# Fitting a nanobody to Srp19

Start with a tyrosine: a broad aromatic ring tipped with a hydroxyl, set on a helix between a glycine one turn back and an arginine next door. It belongs to our target, the signal recognition particle protein Srp19 from a Candidatus Bathyarchaeota archaeon. Nothing here rests on binding measurements; every structure and outcome is a prediction.

The target sequence: MRKKRRLVFWPAYFESNNTRGEGRRVPKAQAIRSVSIGELYRAAEELELNPELKPSSAYTKKPWDRTGSVIVNKAKSKTLTTTEIASRIRSNRSKR

The starting nanobody: EVQLVESGGGLVQAGGSLRLSCVASGITEENTLMAWYRQPPGNERDWVATISRKNTYYADSVKGRFTVSRDNAKNTLYLQMNSLEPEDTATYYCWDMDRNIWGQGTLVTVSS

Predicted structure:
Amino acid sequence: MRKKRRLVFWPAYFESNNTRGEGRRVPKAQAIRSVSIGELYRAAEELELNPELKPSSAYTKKPWDRTGSVIVNKAKSKTLTTTEIASRIRSNRSKR
Amino acid sequence: EVQLVESGGGLVQAGGSLRLSCVASGITEENTLMAWYRQPPGNERDWVATISRKNTYYADSVKGRFTVSRDNAKNTLYLQMNSLEPEDTATYYCWDMDRNIWGQGTLVTVSS
């Protein structure tokens, strides 16, 4: 049996204050300032990705910053999923 | 503005139990991602437990002894702590992870 593929997402992927070298994975125009792990998790939950939380884990590019991470089962490409999550976080902030 | 207030800390002997509460005030949403962290004296904050809409998550050091729960009607997050050990001594904080808001903390001291 082949293992189900899983995708890992970090708040750094979406952070507008990060350069791409610091781990941002969306265009700055689609990024979010000071994105939290909770916002990431909530977006994944609302997109029905069944997220699993890995609290206190550290992103390889920022090992000193233990933000935690979110793991989802792969349903679409990581690029498309990343874009959908970013859009959802932005949408959720606009409802404030 | 959402504010979080922890309570229920105190002095307890090893093997004892405490229940911590974290009351959210202001405009709140149900089933937000909430966590308990603790800061032992002279150390950094360590993750303890997290509750989402569907799941609970625990640090290995507290599994089987601590239970996180919530009452949405009261906007209250709970941490039931059983079989307390001196190493559990810390200031305990609740954290609204969606809004990145922390409470002020409540001190738990476990004596041997």

Numbering runs sequentially along each chain, not by an antibody scheme.

That tyrosine is Tyr41. The binder's Leu33 in CDR1 lies against it, while Ser52 and Tyr57 in CDR2 hydrogen-bond to it. The target's Arg42 forms salt bridges with the binder's Glu29 and Asp98. Each mutant is built from, and compared with, the best design so far, which we call the incumbent.

## 1. Y57W and D98R

Our first mutant, Y57W with D98R, comes out behind in the prediction. It has no reliable pose. Tryptophan lacks the hydroxyl of the binder's Tyr57, and arginine in CDR3 reverses the charge that pairs with the target's Arg42. Either could be responsible.

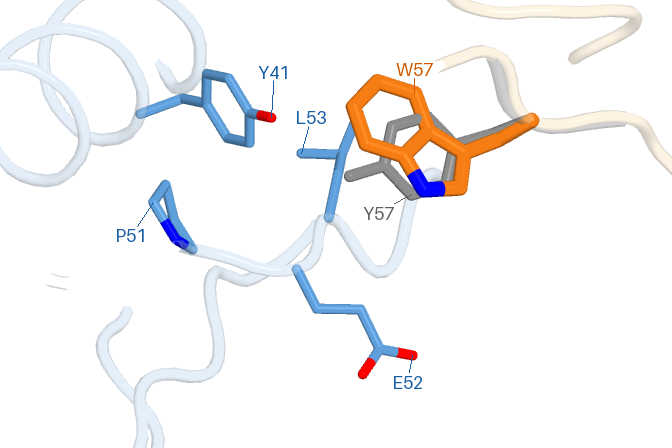
Y57W, overlaid on the earlier pose near target Tyr41 and Leu53, with the old side chain gray, the new one orange and target residues blue. The close-ups each come from a single predicted structure, whose polar contacts are dashed; the discussion ignores those that don't recur across predictions.

## 2. R53N

R53N also falls behind. The binder's Arg53, in CDR2, only grazes the target's Glu45, yet with asparagine the complex cannot be placed with confidence. So faint a contact does not explain the result.

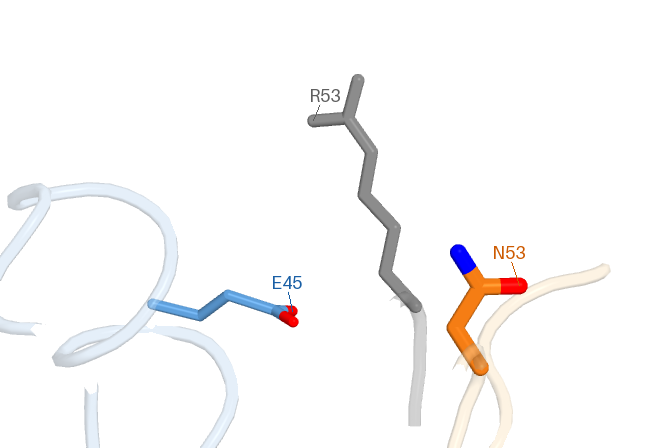
R53N beside the target's Glu45.

## 3. R53L and Y57A

Pair R53L with Y57A, and the prediction is about level with the incumbent. Neither new side chain keeps hold of the target, so the old ring's contacts with target Tyr41 and Leu53 disappear. The pose shifts, however, and the binder's Trp95 meets the target's Ile37, which may compensate.

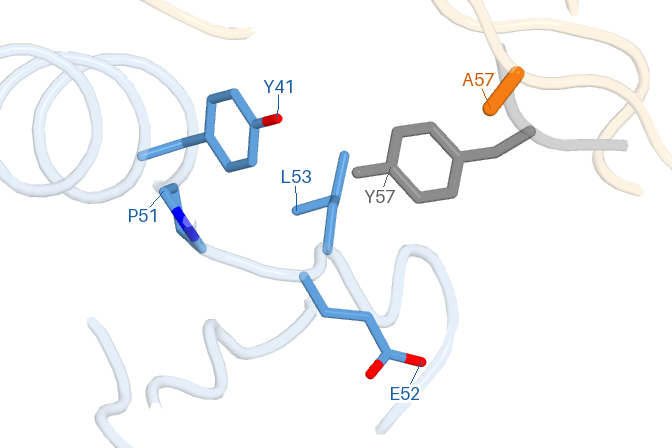
Y57A with target Tyr41, Pro51, Glu52 and Leu53.

## 4. D98N

D98N leaves things essentially unchanged. The neutral amide gives up the salt bridge to target Arg42. Instead, the binder's Asn98 hydrogen-bonds through its backbone to target Ser36, and both bonds to the backbone of Gly38 and rests against it. These contacts perhaps offset the missing charge.

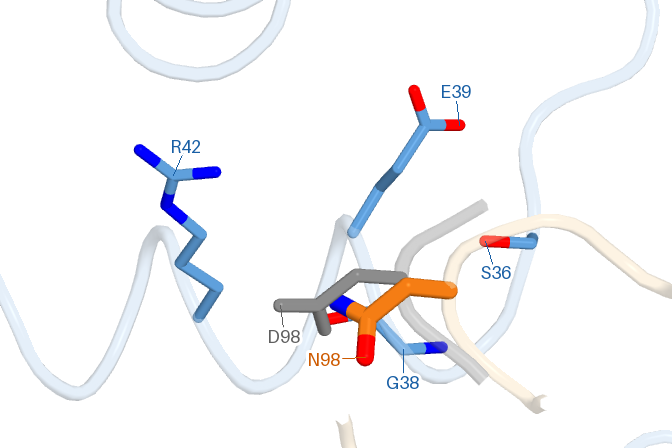
D98N among target Ser36, Gly38, Glu39 and Arg42.

## 5. R53G and Y57F

The prediction puts R53G with Y57F behind, and leaves its pose uncertain. Glycine may loosen CDR2, while phenylalanine cannot hydrogen-bond to the target's Tyr41. But the level mutant carrying Y57A lacks that bond too, so its loss alone is a poor explanation.

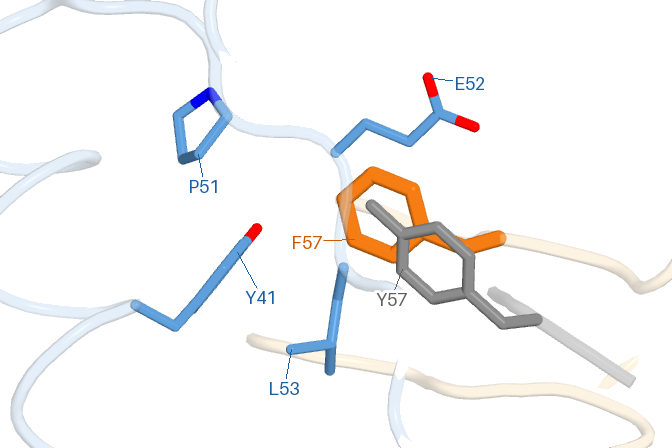
Y57F near target Tyr41 and Leu53.

## 6. T32R and M97F

Together, T32R and M97F come out behind. No dependable pose emerges. The binder's Thr32 brushes target Arg42, so an arginine there might be repelled. Met97, in CDR3, bonds through its backbone to target Ser36, and a rigid ring might disturb that arrangement.

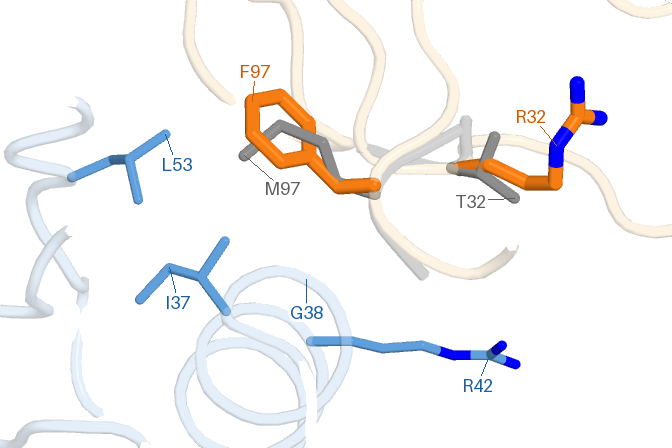
M97F and T32R with target Ile37, Gly38, Arg42 and Leu53.

## 7. T32E and M97N

At the same positions, T32E and M97N likewise trail the incumbent. Glutamate might seem a natural partner for target Arg42, but it arrives with the loss of methionine's hydrophobic chain, and the binder finds no convincing placement. We cannot separate the two effects.

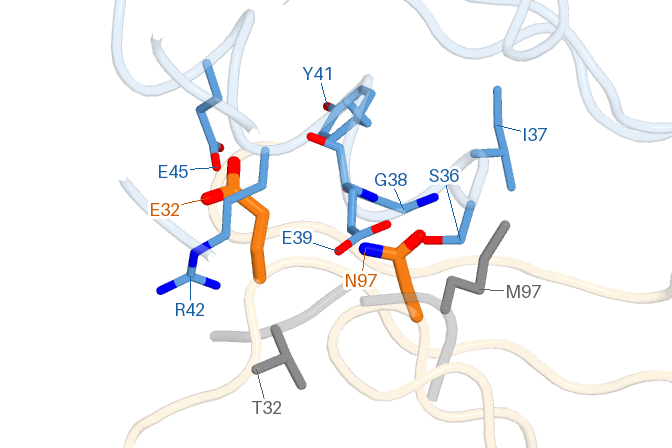
M97N and T32E, overlaid on the earlier pose near target Ser36, Ile37 and Arg42.

## 8. L33E and R53F

L33E with R53F lands behind, again without a trustworthy pose. The binder's Leu33 covers target Gly38 and Tyr41, where burying a carboxylate would probably be costly. Phenylalanine also removes a positive charge near target Glu45, so the cause remains open.

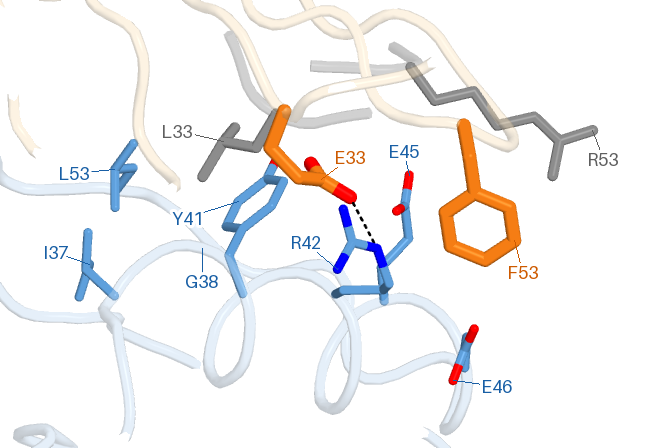
L33E and R53F with target Gly38, Tyr41 and Glu45.

## 9. L33W

On its own, L33W comes out behind. Tryptophan is hydrophobic like leucine, yet the fit against target Gly38 and Tyr41 gives way to an unresolved pose. The likely reading is that this space cannot take a large, rigid ring system.

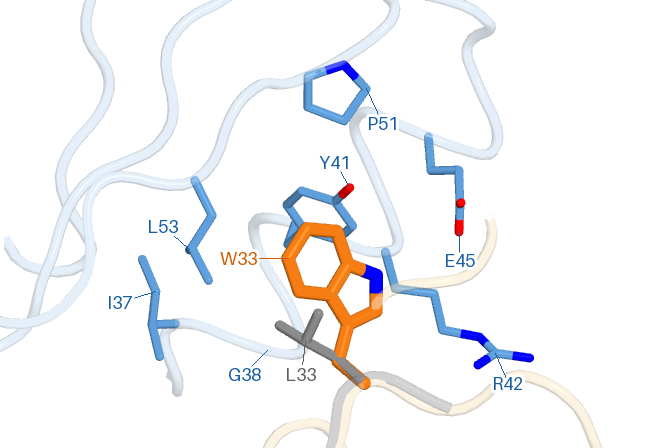
L33W, overlaid on the earlier pose near target Gly38, Tyr41 and Leu53.

## 10. T32S and N55S

Two serines, T32S and N55S, put the mutant behind. The binder's Thr32 and Asn55 only skim target Arg42 and Tyr41, respectively, and both replacements are mild. The contacts offer no clear reason why the pose becomes uncertain.

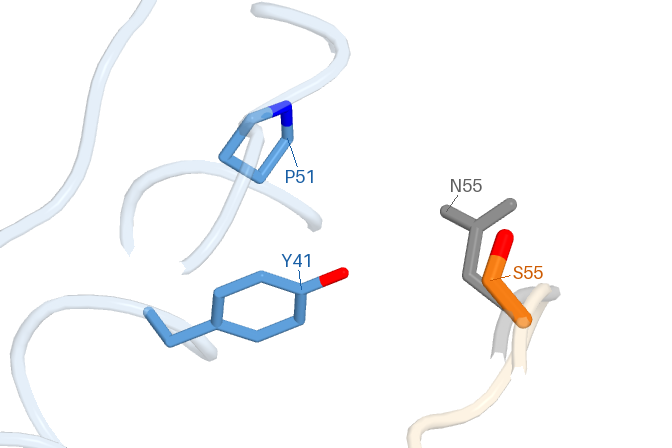
N55S beside target Tyr41 and Pro51.

## 11. N31S

N31S comes out ahead in the prediction and becomes the incumbent. The binder's Asn31 hardly reaches target Arg42, and serine makes no lasting contact at all. Its neighbours change, though: Thr32 settles against target Tyr41 and Arg42, and Leu33 reaches Ile37, while the binder's Tyr57 loses its bond to Tyr41. The benefit seems indirect, perhaps a better seating of CDR1.

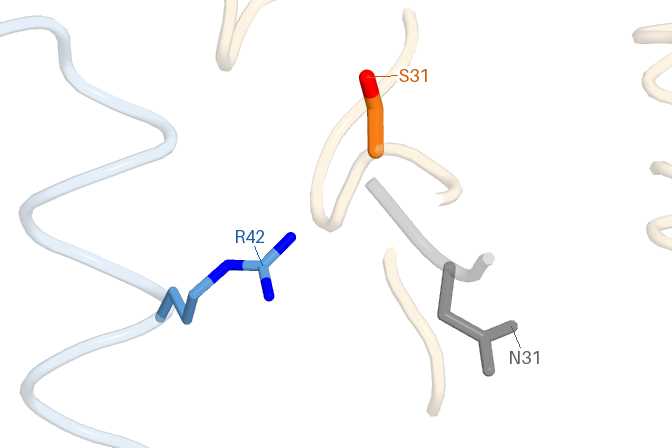
N31S near target Arg42, with the old binder overlaid on the new pose.

## 12. R53S

With R53S, the prediction is roughly a tie. In the new incumbent, the binder's Arg53 forms a salt bridge with target Glu45, and serine substitutes a hydrogen bond. Positive charge therefore looks optional in this setting. We keep the arginine.

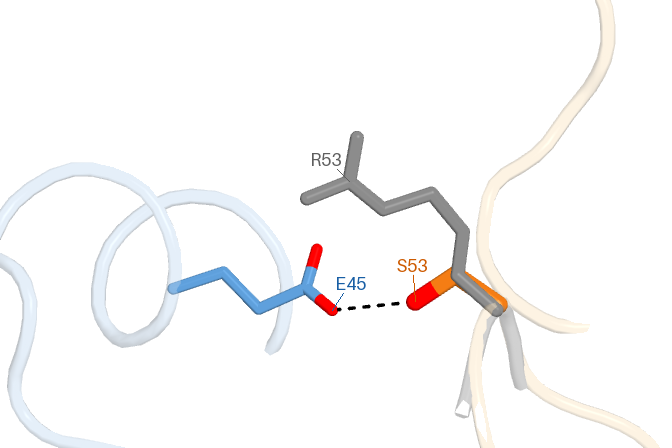
R53S beside the target's Glu45.

## 13. T32N

T32N drops behind the incumbent. Asparagine gains a hydrogen bond to target Glu45 but gives up threonine's packing against Tyr41 and Arg42. The binder's Leu33 also leaves target Ile37, and its Ser52 no longer nestles against Tyr41. Apparently the new bond does not repay the lost fit.

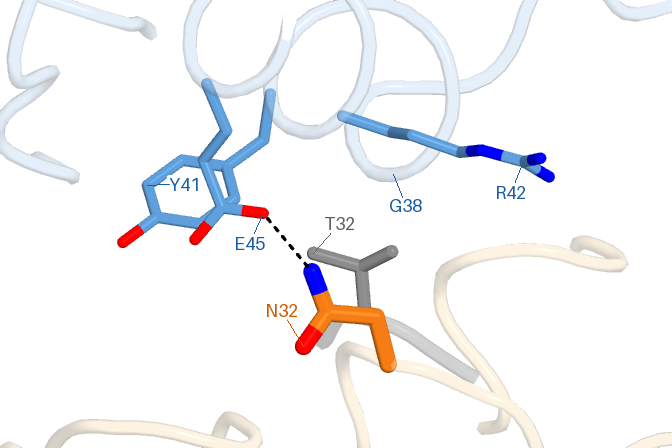
T32N with target Tyr41, Arg42 and Glu45.

## 14. S52E

S52E comes out far behind. The binder's Ser52 sits against target Tyr41 and hydrogen-bonds to it; with glutamate, no credible pose remains. A longer, charged side chain probably cannot fit where that small hydroxyl does.

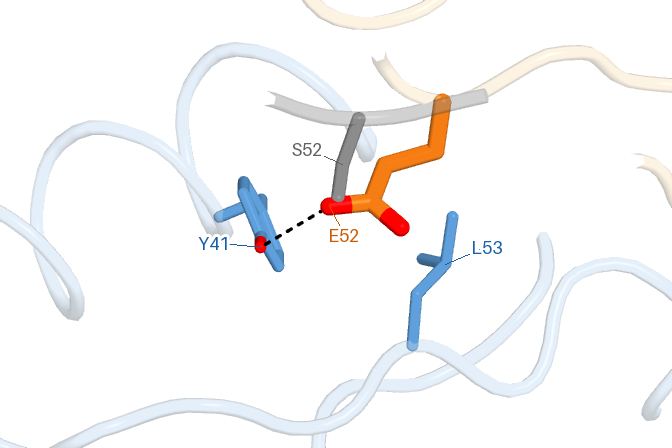
S52E with target Tyr41 and Leu53.

## 15. N55R and D98E

The prediction places N55R with D98E ahead, and both are carried forward. Where asparagine merely brushes target Tyr41, the binder's Arg55 lies along target Glu52 and forms a salt bridge with it. Glu98 keeps the incumbent's contacts with target Ser36 and Gly38 and, being one carbon longer than aspartate, also packs against Glu39 and Arg42, pairing with the latter's charge.

Meanwhile, the binder's Thr32 slips off target Tyr41, and Leu33 off Ile37. Matching charges plausibly outweigh those losses, though neither replacement can claim the credit alone.

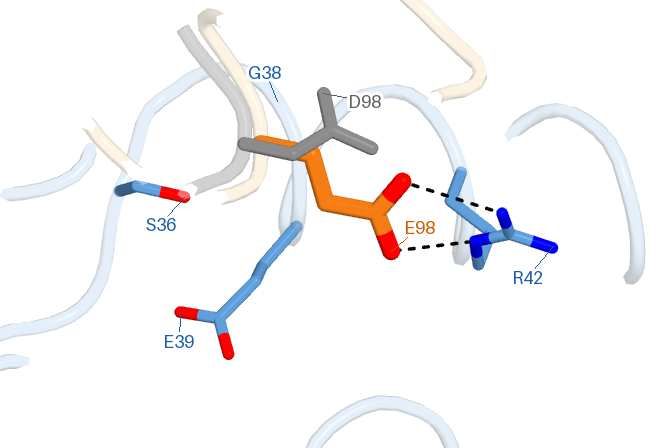
D98E among target Ser36, Gly38, Glu39 and Arg42.

## 16. L33A and S52G

Trimming with L33A and S52G leaves the mutant behind. Leucine's packing on target Gly38, Tyr41 and Leu53 dwindles to a light touch on Leu53, and glycine cannot make serine's bond to Tyr41. The binder's Thr32 regains Tyr41, but its Glu30 and Glu98 lose contacts with target Arg42, and its Thr50 leaves Leu53. Together, the smaller residues seem to underfill the interface.

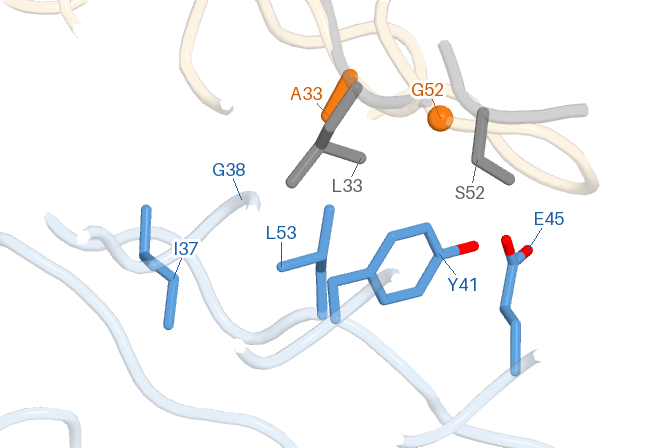
L33A and S52G with target Gly38, Tyr41 and Leu53.

## 17. T32A

T32A moves ahead and takes over as the incumbent. By now the binder's Thr32 rests on target Arg42 and hydrogen-bonds to Glu45; alanine keeps only the packing. Recall that Asn32 also bonds to Glu45, yet trails. A compact fit against Arg42 may matter more here than a polar contact.

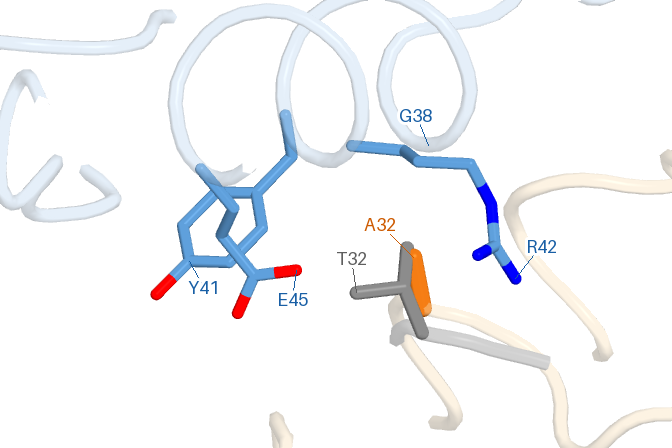
T32A with target Tyr41, Arg42 and Glu45.

## 18. T50Y and Y57H

Combining T50Y with Y57H comes out ahead, and we keep both. In the incumbent, the binder's Tyr57 bonds to the backbone of target Leu53 and lies against Leu53 and Pro55, while Thr50 packs only on Leu53. Now Tyr50 takes over the whole job, His57 has no persistent contact, and the binder's Met97 also reaches Leu53. The tyrosine may be better placed at its new position, but we see these replacements only as a pair.

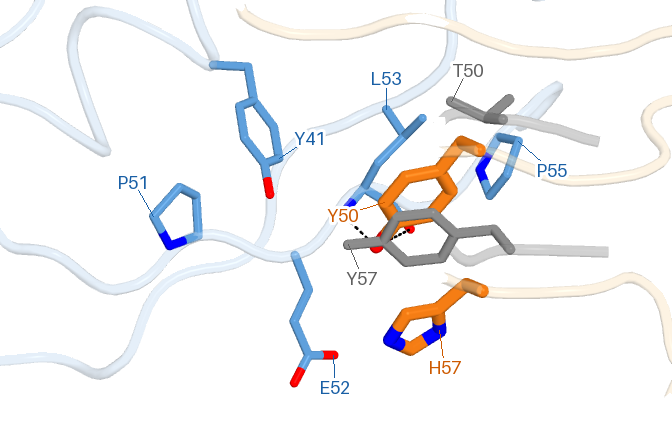
T50Y and Y57H near target Tyr41, Leu53 and Pro55.

## 19. M97S and E98S

M97S with E98S falls far behind in the prediction. The binder's Met97 packs against target Ile37 and Leu53 and makes backbone bonds to Ser36 and Gly38; serine only skims those last two. Ser98 loses all of glutamate's steady contacts, including the salt bridge to target Arg42.

The binder's Trp95 picks up target Ile37, but Glu30 loses its bond to Arg42, Leu33 leaves Gly38, and Arg55 stops packing on Glu52. Stripping CDR3 appears to loosen the other loops as well.

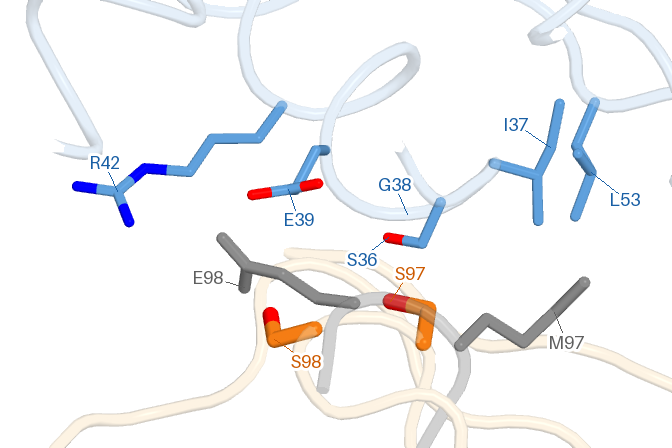
M97S and E98S with target Ser36, Ile37, Gly38, Arg42 and Leu53.

## What this target wants

The best design overall is mutant 18, carrying N31S, T32A, T50Y, N55R, Y57H and D98E. It comes out far ahead of the start, with a confidently predicted interface.

Its sequence: EVQLVESGGGLVQAGGSLRLSCVASGITEESALMAWYRQPPGNERDWVAYISRKRTHYADSVKGRFTVSRDNAKNTLYLQMNSLEPEDTATYYCWDMERNIWGQGTLVTVSS

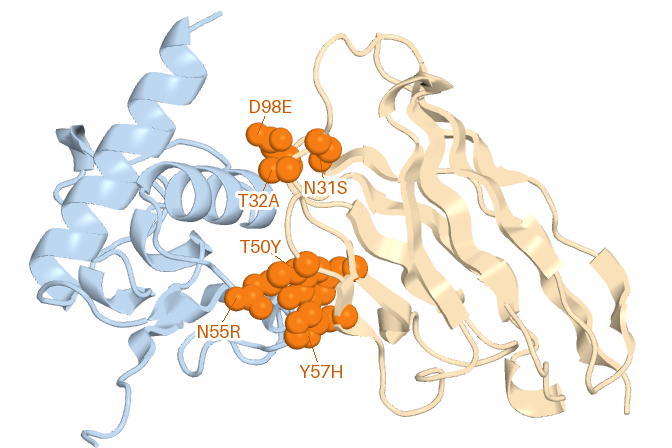
The final complex, with the target pale blue, the binder pale orange and side chains that differ from the start as orange spheres.

At the centre, the predictions favor a close fit around target Gly38, Tyr41 and Leu53: a medium hydrophobic side chain at binder position 33, a small hydroxyl at 52, and compact alanine at 32 against Arg42. Serine at 31 seems to help indirectly. The binder's Met97 supplies a flexible nonpolar chain for target Ile37 and Leu53, with its backbone bonded to Ser36 and Gly38.

Along the target's strand and adjoining loop, they favor aromatics. The binder's Tyr50, introduced with His57, covers Leu53 and Pro55 and bonds to the Leu53 backbone. From the framework, Trp47 also rests on Pro55 and Tyr37 bonds to target Ser56, although neither is varied here.

Around the rim, the favored design matches charges. Its Glu29 and Glu98 pair with target Arg42, which also bonds to the backbone of the binder's Glu30, and its Arg55 pairs with target Glu52. The binder's Arg53 reaches Glu45 but sits near the like charge of Arg42, and serine does about as well when tried there.

The predictions argue against tryptophan at binder position 33, glutamate at 52, asparagine at 32, and shrinking either 33 and 52 or 97 and 98 together. Above all, they disfavor disturbing the snug packing on this helix, even for a new hydrogen bond.